# Recognition of a DUF6848 domain by a minibinder

An exposed β-strand offers a partner a row of backbone hydrogen bonds, but water can satisfy these too. A binder must also fit the neighbouring surface, covering nonpolar side chains without stranding charged ones. The target here, a DUF6848 domain-containing protein from Eubacteriales, poses this problem with a strand edge beside helices of mixed polarity.

Target sequence: MEENRDNSTPKAAADAALTEEQRIKAKYSGEKVYKIAMTLHPDDETEVPVRYFFKRPGNPSYNRYVKTASKDMTGALKTFMFDAVIEESKAQLESDLEEYPALAISVGEKLLSMMGFTDLSNLKKL

Starting minibinder, 77 residues: DEDLEKALFAILKLQFLKNFAKKLAKISKRYIEMDVQVFDKDGNVVEEEKDNMPALDKEIFEKVEKAADKFMEKLKQ

In silico complex, binder last:
Amino acid sequence: MEENRDNSTPKAAADAALTEEQRIKAKYSGEKVYKIAMTLHPDDETEVPVRYFFKRPGNPSYNRYVKTASKDMTGALKTFMFDAVIEESKAQLESDLEEYPALAISVGEKLLSMMGFTDLSNLKKL
Amino acid sequence: DEDLEKALFAILKLQFLKNFAKKLAKISKRYIEMDVQVFDKDGNVVEEEKDNMPALDKEIFEKVEKAADKFMEKLKQ
């Protein structure tokens, strides 16, 4: 039976045990991080798992979203999402939005809601 | 006051898009399952939410956006 060698192993072996998620949590420690894990079901036989990490952008990003959303909601959501996405997730998000443009609504709406931007109390801060 | 109106319209349009898309997900049987987790500054999960959205193809997505735009035009009158 393998004993718990990871508790006493060298630092290099401990680093190799970290998952991507644990690595991101360590890198962004002290900040609130939002993970969106999704499984896309484009048909009955296909499952496409995707995962992104975000952090809350500053109020200027929300102000830009508000000013532009009435003319181009999808574009405004994409811009907000890219303000919020962490560097490690950016390339994957960009690629997936080209294939699945509806993600701008799905992911963007969820981020605005979970980050507290759709609350009426936040409108008073403008 | 104009900035407040823009914010309210953005919220209303996004709410309409979300609700309409969720109704389409129930009809189409093609959907996105989402699991959103929020980690606090110490790495603990403090919020988790599950949701469904349609896996909208381009044609359905365009129809949803058109419906939202028509709704918002009526609100401006």

All structures and binding effects described here are computed rather than measured.

The binder's first strand initially pairs with target Val33, Lys35, Ala37 and Thr39, while its two helices meet a surface that includes target Met73, Ile105 and Leu123. Each candidate is made from, and compared with, the template, meaning the best design so far. Mutated residues always belong to the binder.

## V38E

Val38, in the first strand, rests against target Lys32 and Tyr34. With glutamate here, the candidate scores above the template and replaces it. Glu38 keeps the tyrosine contact and forms a salt bridge with the lysine, a likely source of the gain. Binder Met53 also reaches target Met38 and Leu103.

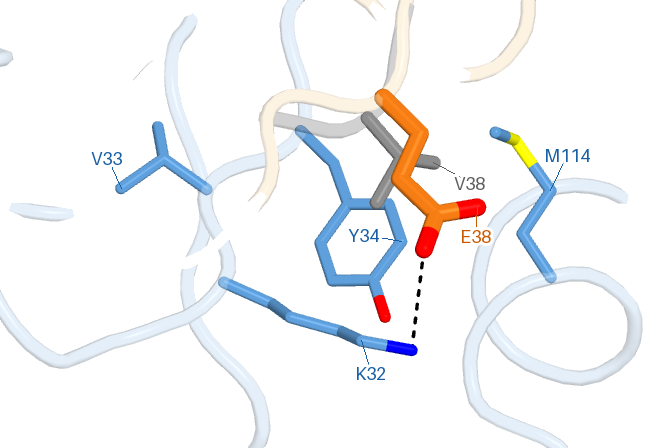
V38E beside target Lys32, Tyr34 and Met114, with the old side chain gray, the new one orange and target residues blue. Only one of the repeated predictions is pictured each time, with dashes for its possible hydrogen bonds; the text counts only contacts that most of the models share.

## K18R+D35N+F61L

Lys18 in the first helix pairs with target Glu109, Asp35 bonds to the backbone of target Ala37, and Phe61 in the second helix covers target Ala102 and Ile105. This candidate is expected to be a weaker binder and is set aside. The first two interactions survive, but Leu61 trades Ala102 for target Pro101, and binder Met53 loses its new contacts. Poorer filling by leucine is one possible cause.

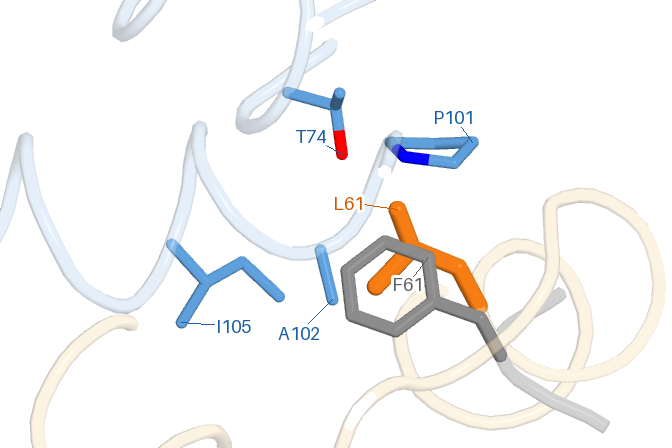
F61L among target Thr74, Pro101, Ala102 and Ile105.

## K6M+Q37W

Lys6 in the first helix grazes target Val66 and Lys67, while Gln37 lies against target Lys35 and bonds to its backbone. The pair scores far below the template and is dropped. No reliable bound arrangement emerges, so contacts cannot explain the loss, although a bulky indole might disturb strand pairing.

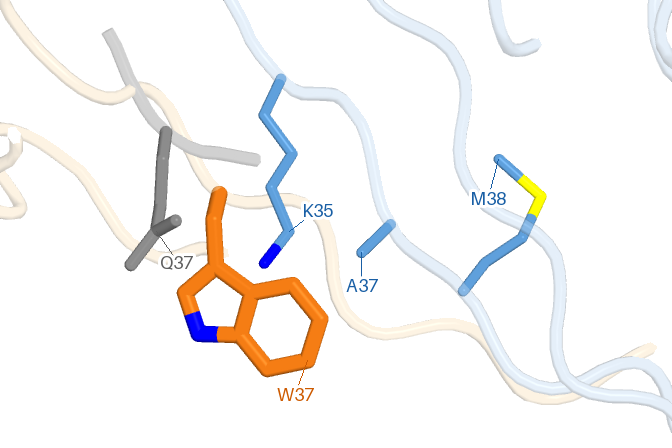
Q37W near target Lys35, Ala37 and Met38.

## L4E+V36A+A55L

Leu4 in the first helix and Ala55 in a loop lack steady partners, whereas strand residue Val36 touches target Ile36, Lys110 and Met114. Scoring above the template, this candidate takes its place. Leu55 reaches target Pro42 and Tyr100, and nearby binder Arg30 and Tyr31 gain hydrogen bonds to the target backbone. Ala36 gives up Ile36, and Glu4 only brushes target Leu123. The new nonpolar loop contact plausibly helps, though its effect is not isolated.

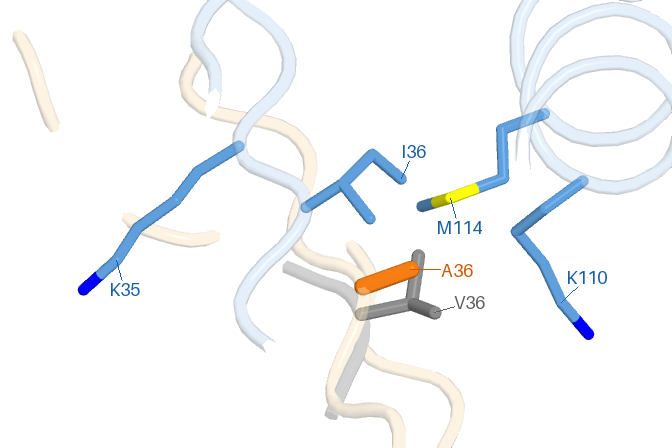
V36A beside target Ile36, Lys110 and Met114.

## D35I+E38V+F61H

Asp35 pairs with the backbone of target Ala37, Glu38 bridges to target Lys32, and Phe61 meets target Thr74, Pro101, Ala102 and Ile105. The result is expected to be a stronger binder and becomes the template. His61 hydrogen-bonds to Thr74 and retains the other ring contacts, which may suit this partly polar patch. Ile35 preserves the backbone pairing. The restored Val38 touches target Tyr34 and Met114, so the earlier salt bridge is dispensable in this combination.

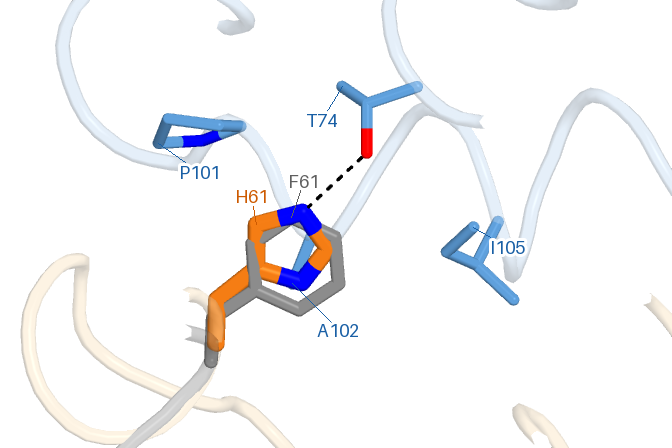
F61H with target Thr74, Pro101, Ala102 and Ile105.

## L17K+E33S

Leu17 in the first helix contacts target Met73 and Ile105. Strand residue Glu33 bonds to the backbone of target Thr39 and also to target His41. The candidate scores below the template, which stands. Ser33 keeps the backbone bond but loses the histidine, while Lys17 brings a charge to the same nonpolar partners. Either could be costly.

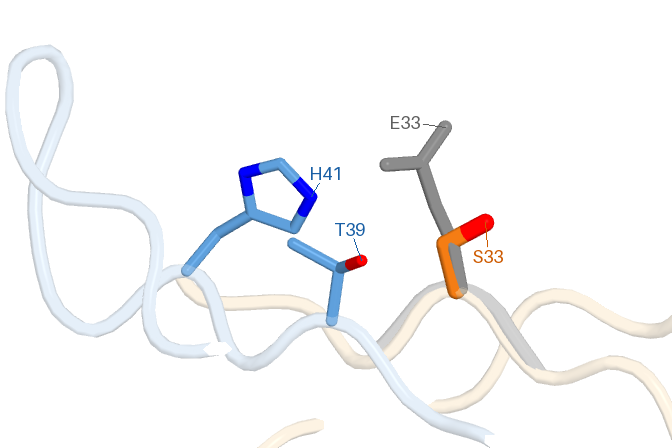
E33S opposite target Thr39 and His41.

## K13E+A36L+Q37E

Lys13 in the first helix donates hydrogen bonds to the backbone of target Ala69 and Ser70. Ala36 touches target Lys110 and Met114, and Gln37 pairs with target Lys35. A far weaker binder is expected, and none of the mutations is kept. Glu13 cannot donate the lysine's bonds. Glu37 gains a salt bridge to Lys35 but approaches the like charge of target Glu21. Leu36 reaches target Ile36 while binder Met34 loses target Val107 and Lys110, which suggests crowding.

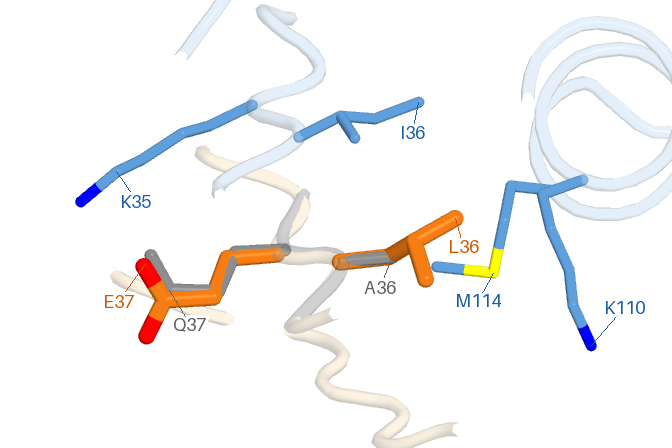
A36L+Q37E alongside target Lys35, Ile36, Lys110 and Met114.

## K6N+A7L

In the first helix, Lys6 skims target Val66 and Lys67, and Ala7 sits on that valine. Together the mutations score above the template and are carried forward. Both new residues contact Val66, and Leu7 extends to target Leu123, probably burying more nonpolar surface. Binder Lys76 also gains a hydrogen bond to target Ser70.

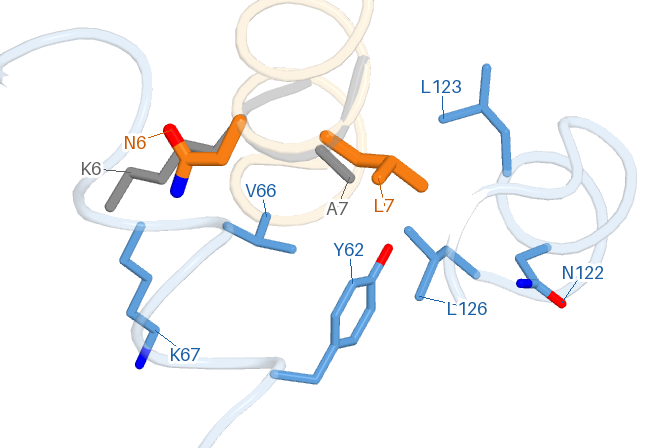
K6N+A7L near target Val66, Lys67 and Leu123.

## R30G+M53E

Loop residue Arg30 lies against target Pro42 and bonds to its backbone, while Met53 in the second strand touches target Ser106. This candidate is expected to be a stronger binder, making it the new template. Glu53 hydrogen-bonds to the serine, and binder Ile32 gains target Leu103. These additions may outweigh the lost arginine contacts and the closeness of Glu53 to target Glu109.

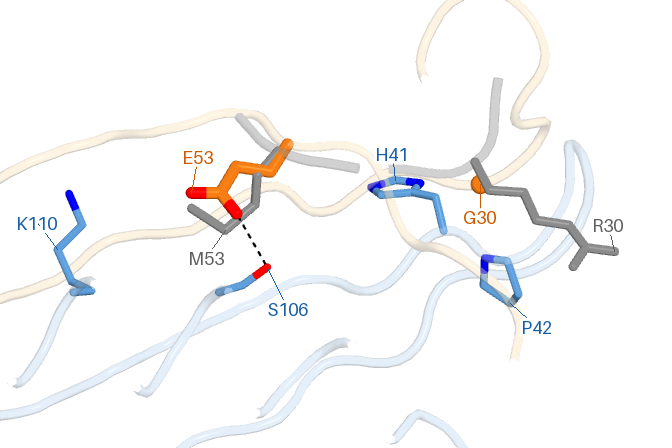
R30G+M53E with target His41, Pro42, Ser106 and Lys110.

## K58W

Lys58 in the second helix touches target Pro101 and bonds to the backbone of target Glu98. Tryptophan scores below the template, so lysine stays. The ring keeps the proline contact but loses the hydrogen bond, suggesting that a flexible donor serves this helix end better than added bulk.

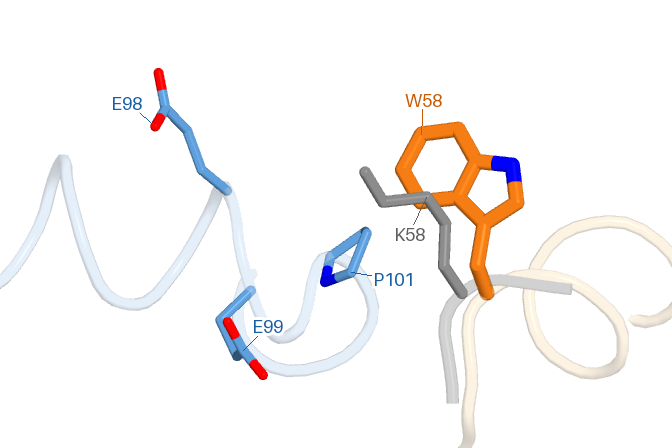
K58W beside target Glu98, Glu99 and Pro101.

## N6V+I11F+L17N

Along the first helix, Asn6, Ile11 and Leu17 touch target Val66, Leu123 and Met73, respectively. The combination is expected to be a weaker binder and is discarded. Val6 keeps its partner, Phe11 finds no lasting one, and Asn17 shifts to target Ile105. Poorer nonpolar packing is a likely cause, although binder Lys76 also loses its hydrogen bond.

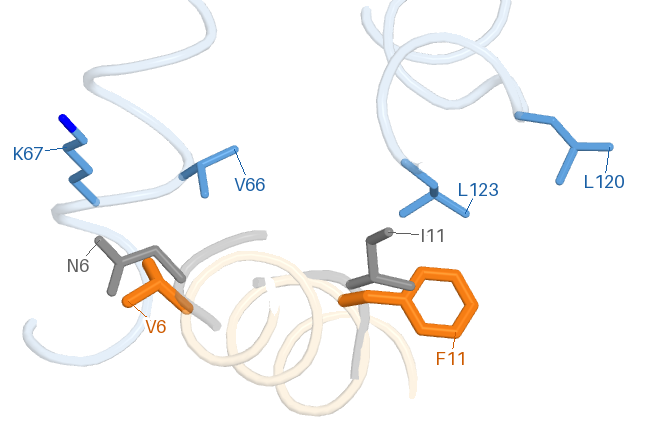
N6V+I11F near target Val66, Leu120 and Leu123.

## E4Y+I32V+D51V

Glu4 scarcely reaches target Leu126, Ile32 nestles among target Met38, Leu40 and Leu103, and Asp51 forms a salt bridge with target Lys110. The candidate scores about level with the template, which is retained. Tyr4 gains target Leu123, Val32 loses Leu103, and Val51 forfeits the salt bridge. These effects may cancel, or each may be small.

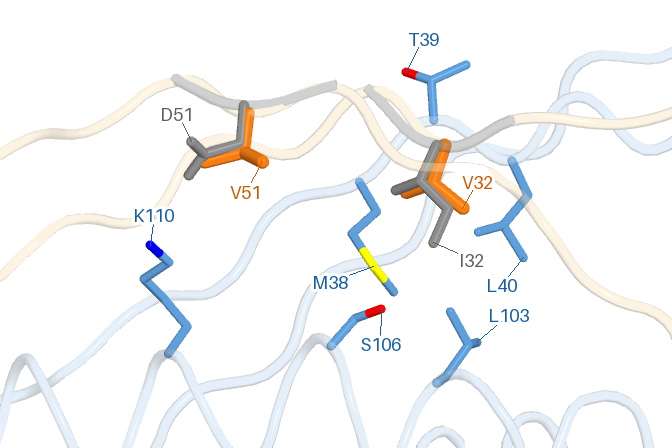
I32V+D51V with target Met38, Leu40, Leu103 and Lys110.

## K29G+G30R

Loop residues Lys29 and Gly30 make only glancing contact with target His41 and Pro42. Predicted binding is essentially unchanged, and the template stays. Gly29 has no steady partner. Arg30 recovers its hold on Pro42, perhaps offset by binder Glu53 losing its bond to target Ser106.

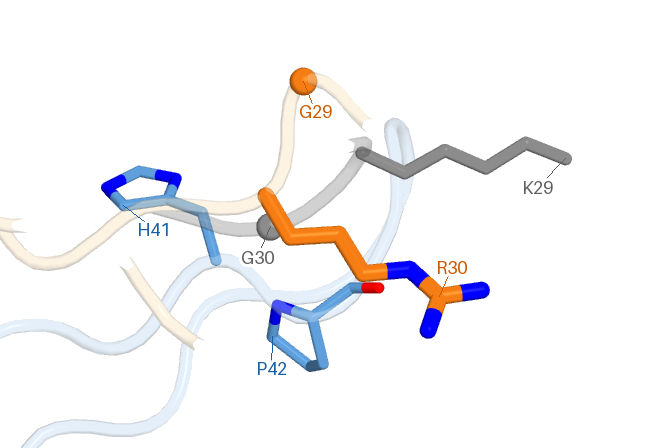
K29G+G30R beside target His41 and Pro42.

## K29V+K41Y+L55R

In the binder's loops, Lys29 grazes target His41 and Pro42, Lys41 meets target Gly30 and Glu31, and Leu55 covers target Pro42 and Tyr100. This set scores far below the template and is rejected. Val29 makes no lasting contact, and Tyr41 adds target Lys32. Arg55 abandons the nonpolar patch for target His41 and a salt bridge with target Asp44, while binder Tyr31 loses its hold on that histidine. Disruption at this end of the paired strands probably explains the loss.

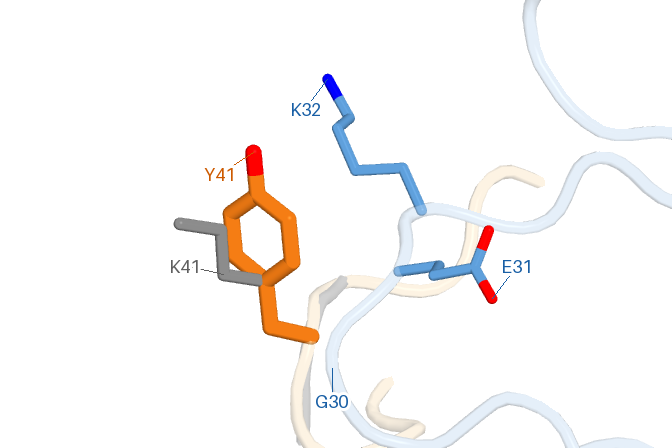
K41Y against target Gly30, Glu31 and Lys32.

## K18R

Lys18 lies against target Ile105 and forms a salt bridge with target Glu109. Arginine scores about the same and is not adopted. It preserves both interactions, so either cation appears adequate. The earlier loss with K18R+D35N+F61L therefore more likely arises from the other mutations.

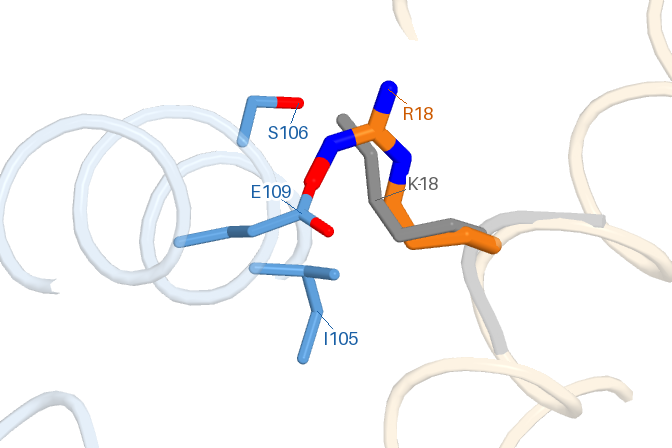
K18R near target Ile105, Ser106 and Glu109.

## Y31R+E49K

Tyr31 engages target His41 through both backbone and side chain, and Glu49 in the second strand pairs with target Lys110. The candidate is expected to bind about as well as the template, which remains in place. Arg31 keeps the backbone bond and packing but loses the other hydrogen bond. Lys49 exchanges the salt bridge for a hydrogen bond to target Ser113, which may compensate.

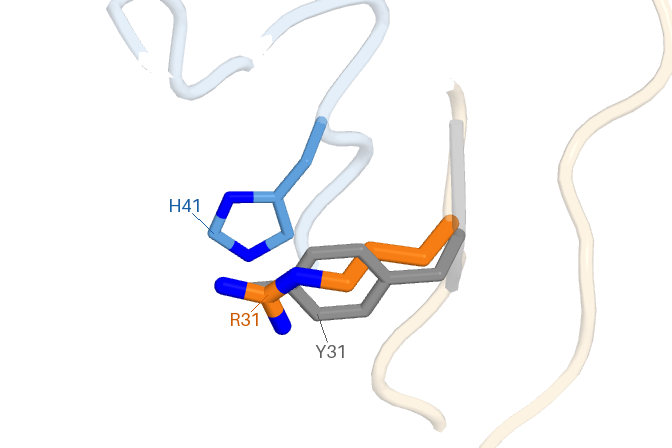
Y31R beside target His41.

## The resulting design

The best design is the template established by R30G+M53E, which scores far above the starting minibinder. It carries L4E+K6N+A7L+R30G+D35I+V36A+M53E+A55L+F61H, with position 38 back at valine.

Final sequence: DEDEENLLFAILKLQFLKNFAKKLAKISKGYIEMIAQVFDKDGNVVEEEKDNEPLLDKEIHEKVEKAADKFMEKLKQ

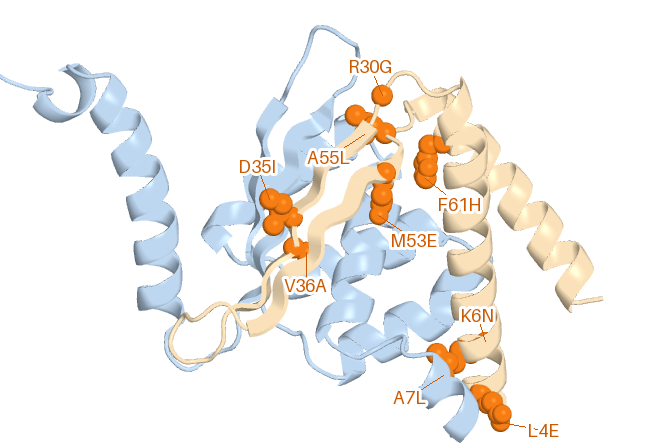
The final complex, with the target pale blue, the binder pale orange and side chains that differ from the start as orange spheres.

## What the target asks of a binder

The predictions favor a binder strand, from position 31 to 39, paired with the target's exposed backbone. Binder Ile32, Met34 and Phe39 supply nonpolar packing, a small residue fits at 36, and Glu33 reaches target His41. Around this strand, aliphatic side chains are favored at binder positions 7, 11 and 17, facing target Val66, Leu123 and Met73, and at 55, facing target Pro42 and Tyr100.

The preferred polar groups have specific partners. Binder Lys13 and Lys58 donate to backbone carbonyls, His61 bonds to target Thr74, Glu53 bonds to target Ser106, and lysine or arginine at 18 pairs with target Glu109. Individual salt bridges to target Lys110 appear replaceable.

The predictions argue against tryptophan at binder position 58. Less certainly, because these mutations occur in groups, they also disfavor bulk at 11, 36 or 37, acids at 13 or 37, polar residues at 17, serine at 33, leucine at 61 and arginine at 55. Above all, they favor additions that leave the strand pairing and its neighbouring nonpolar contacts intact.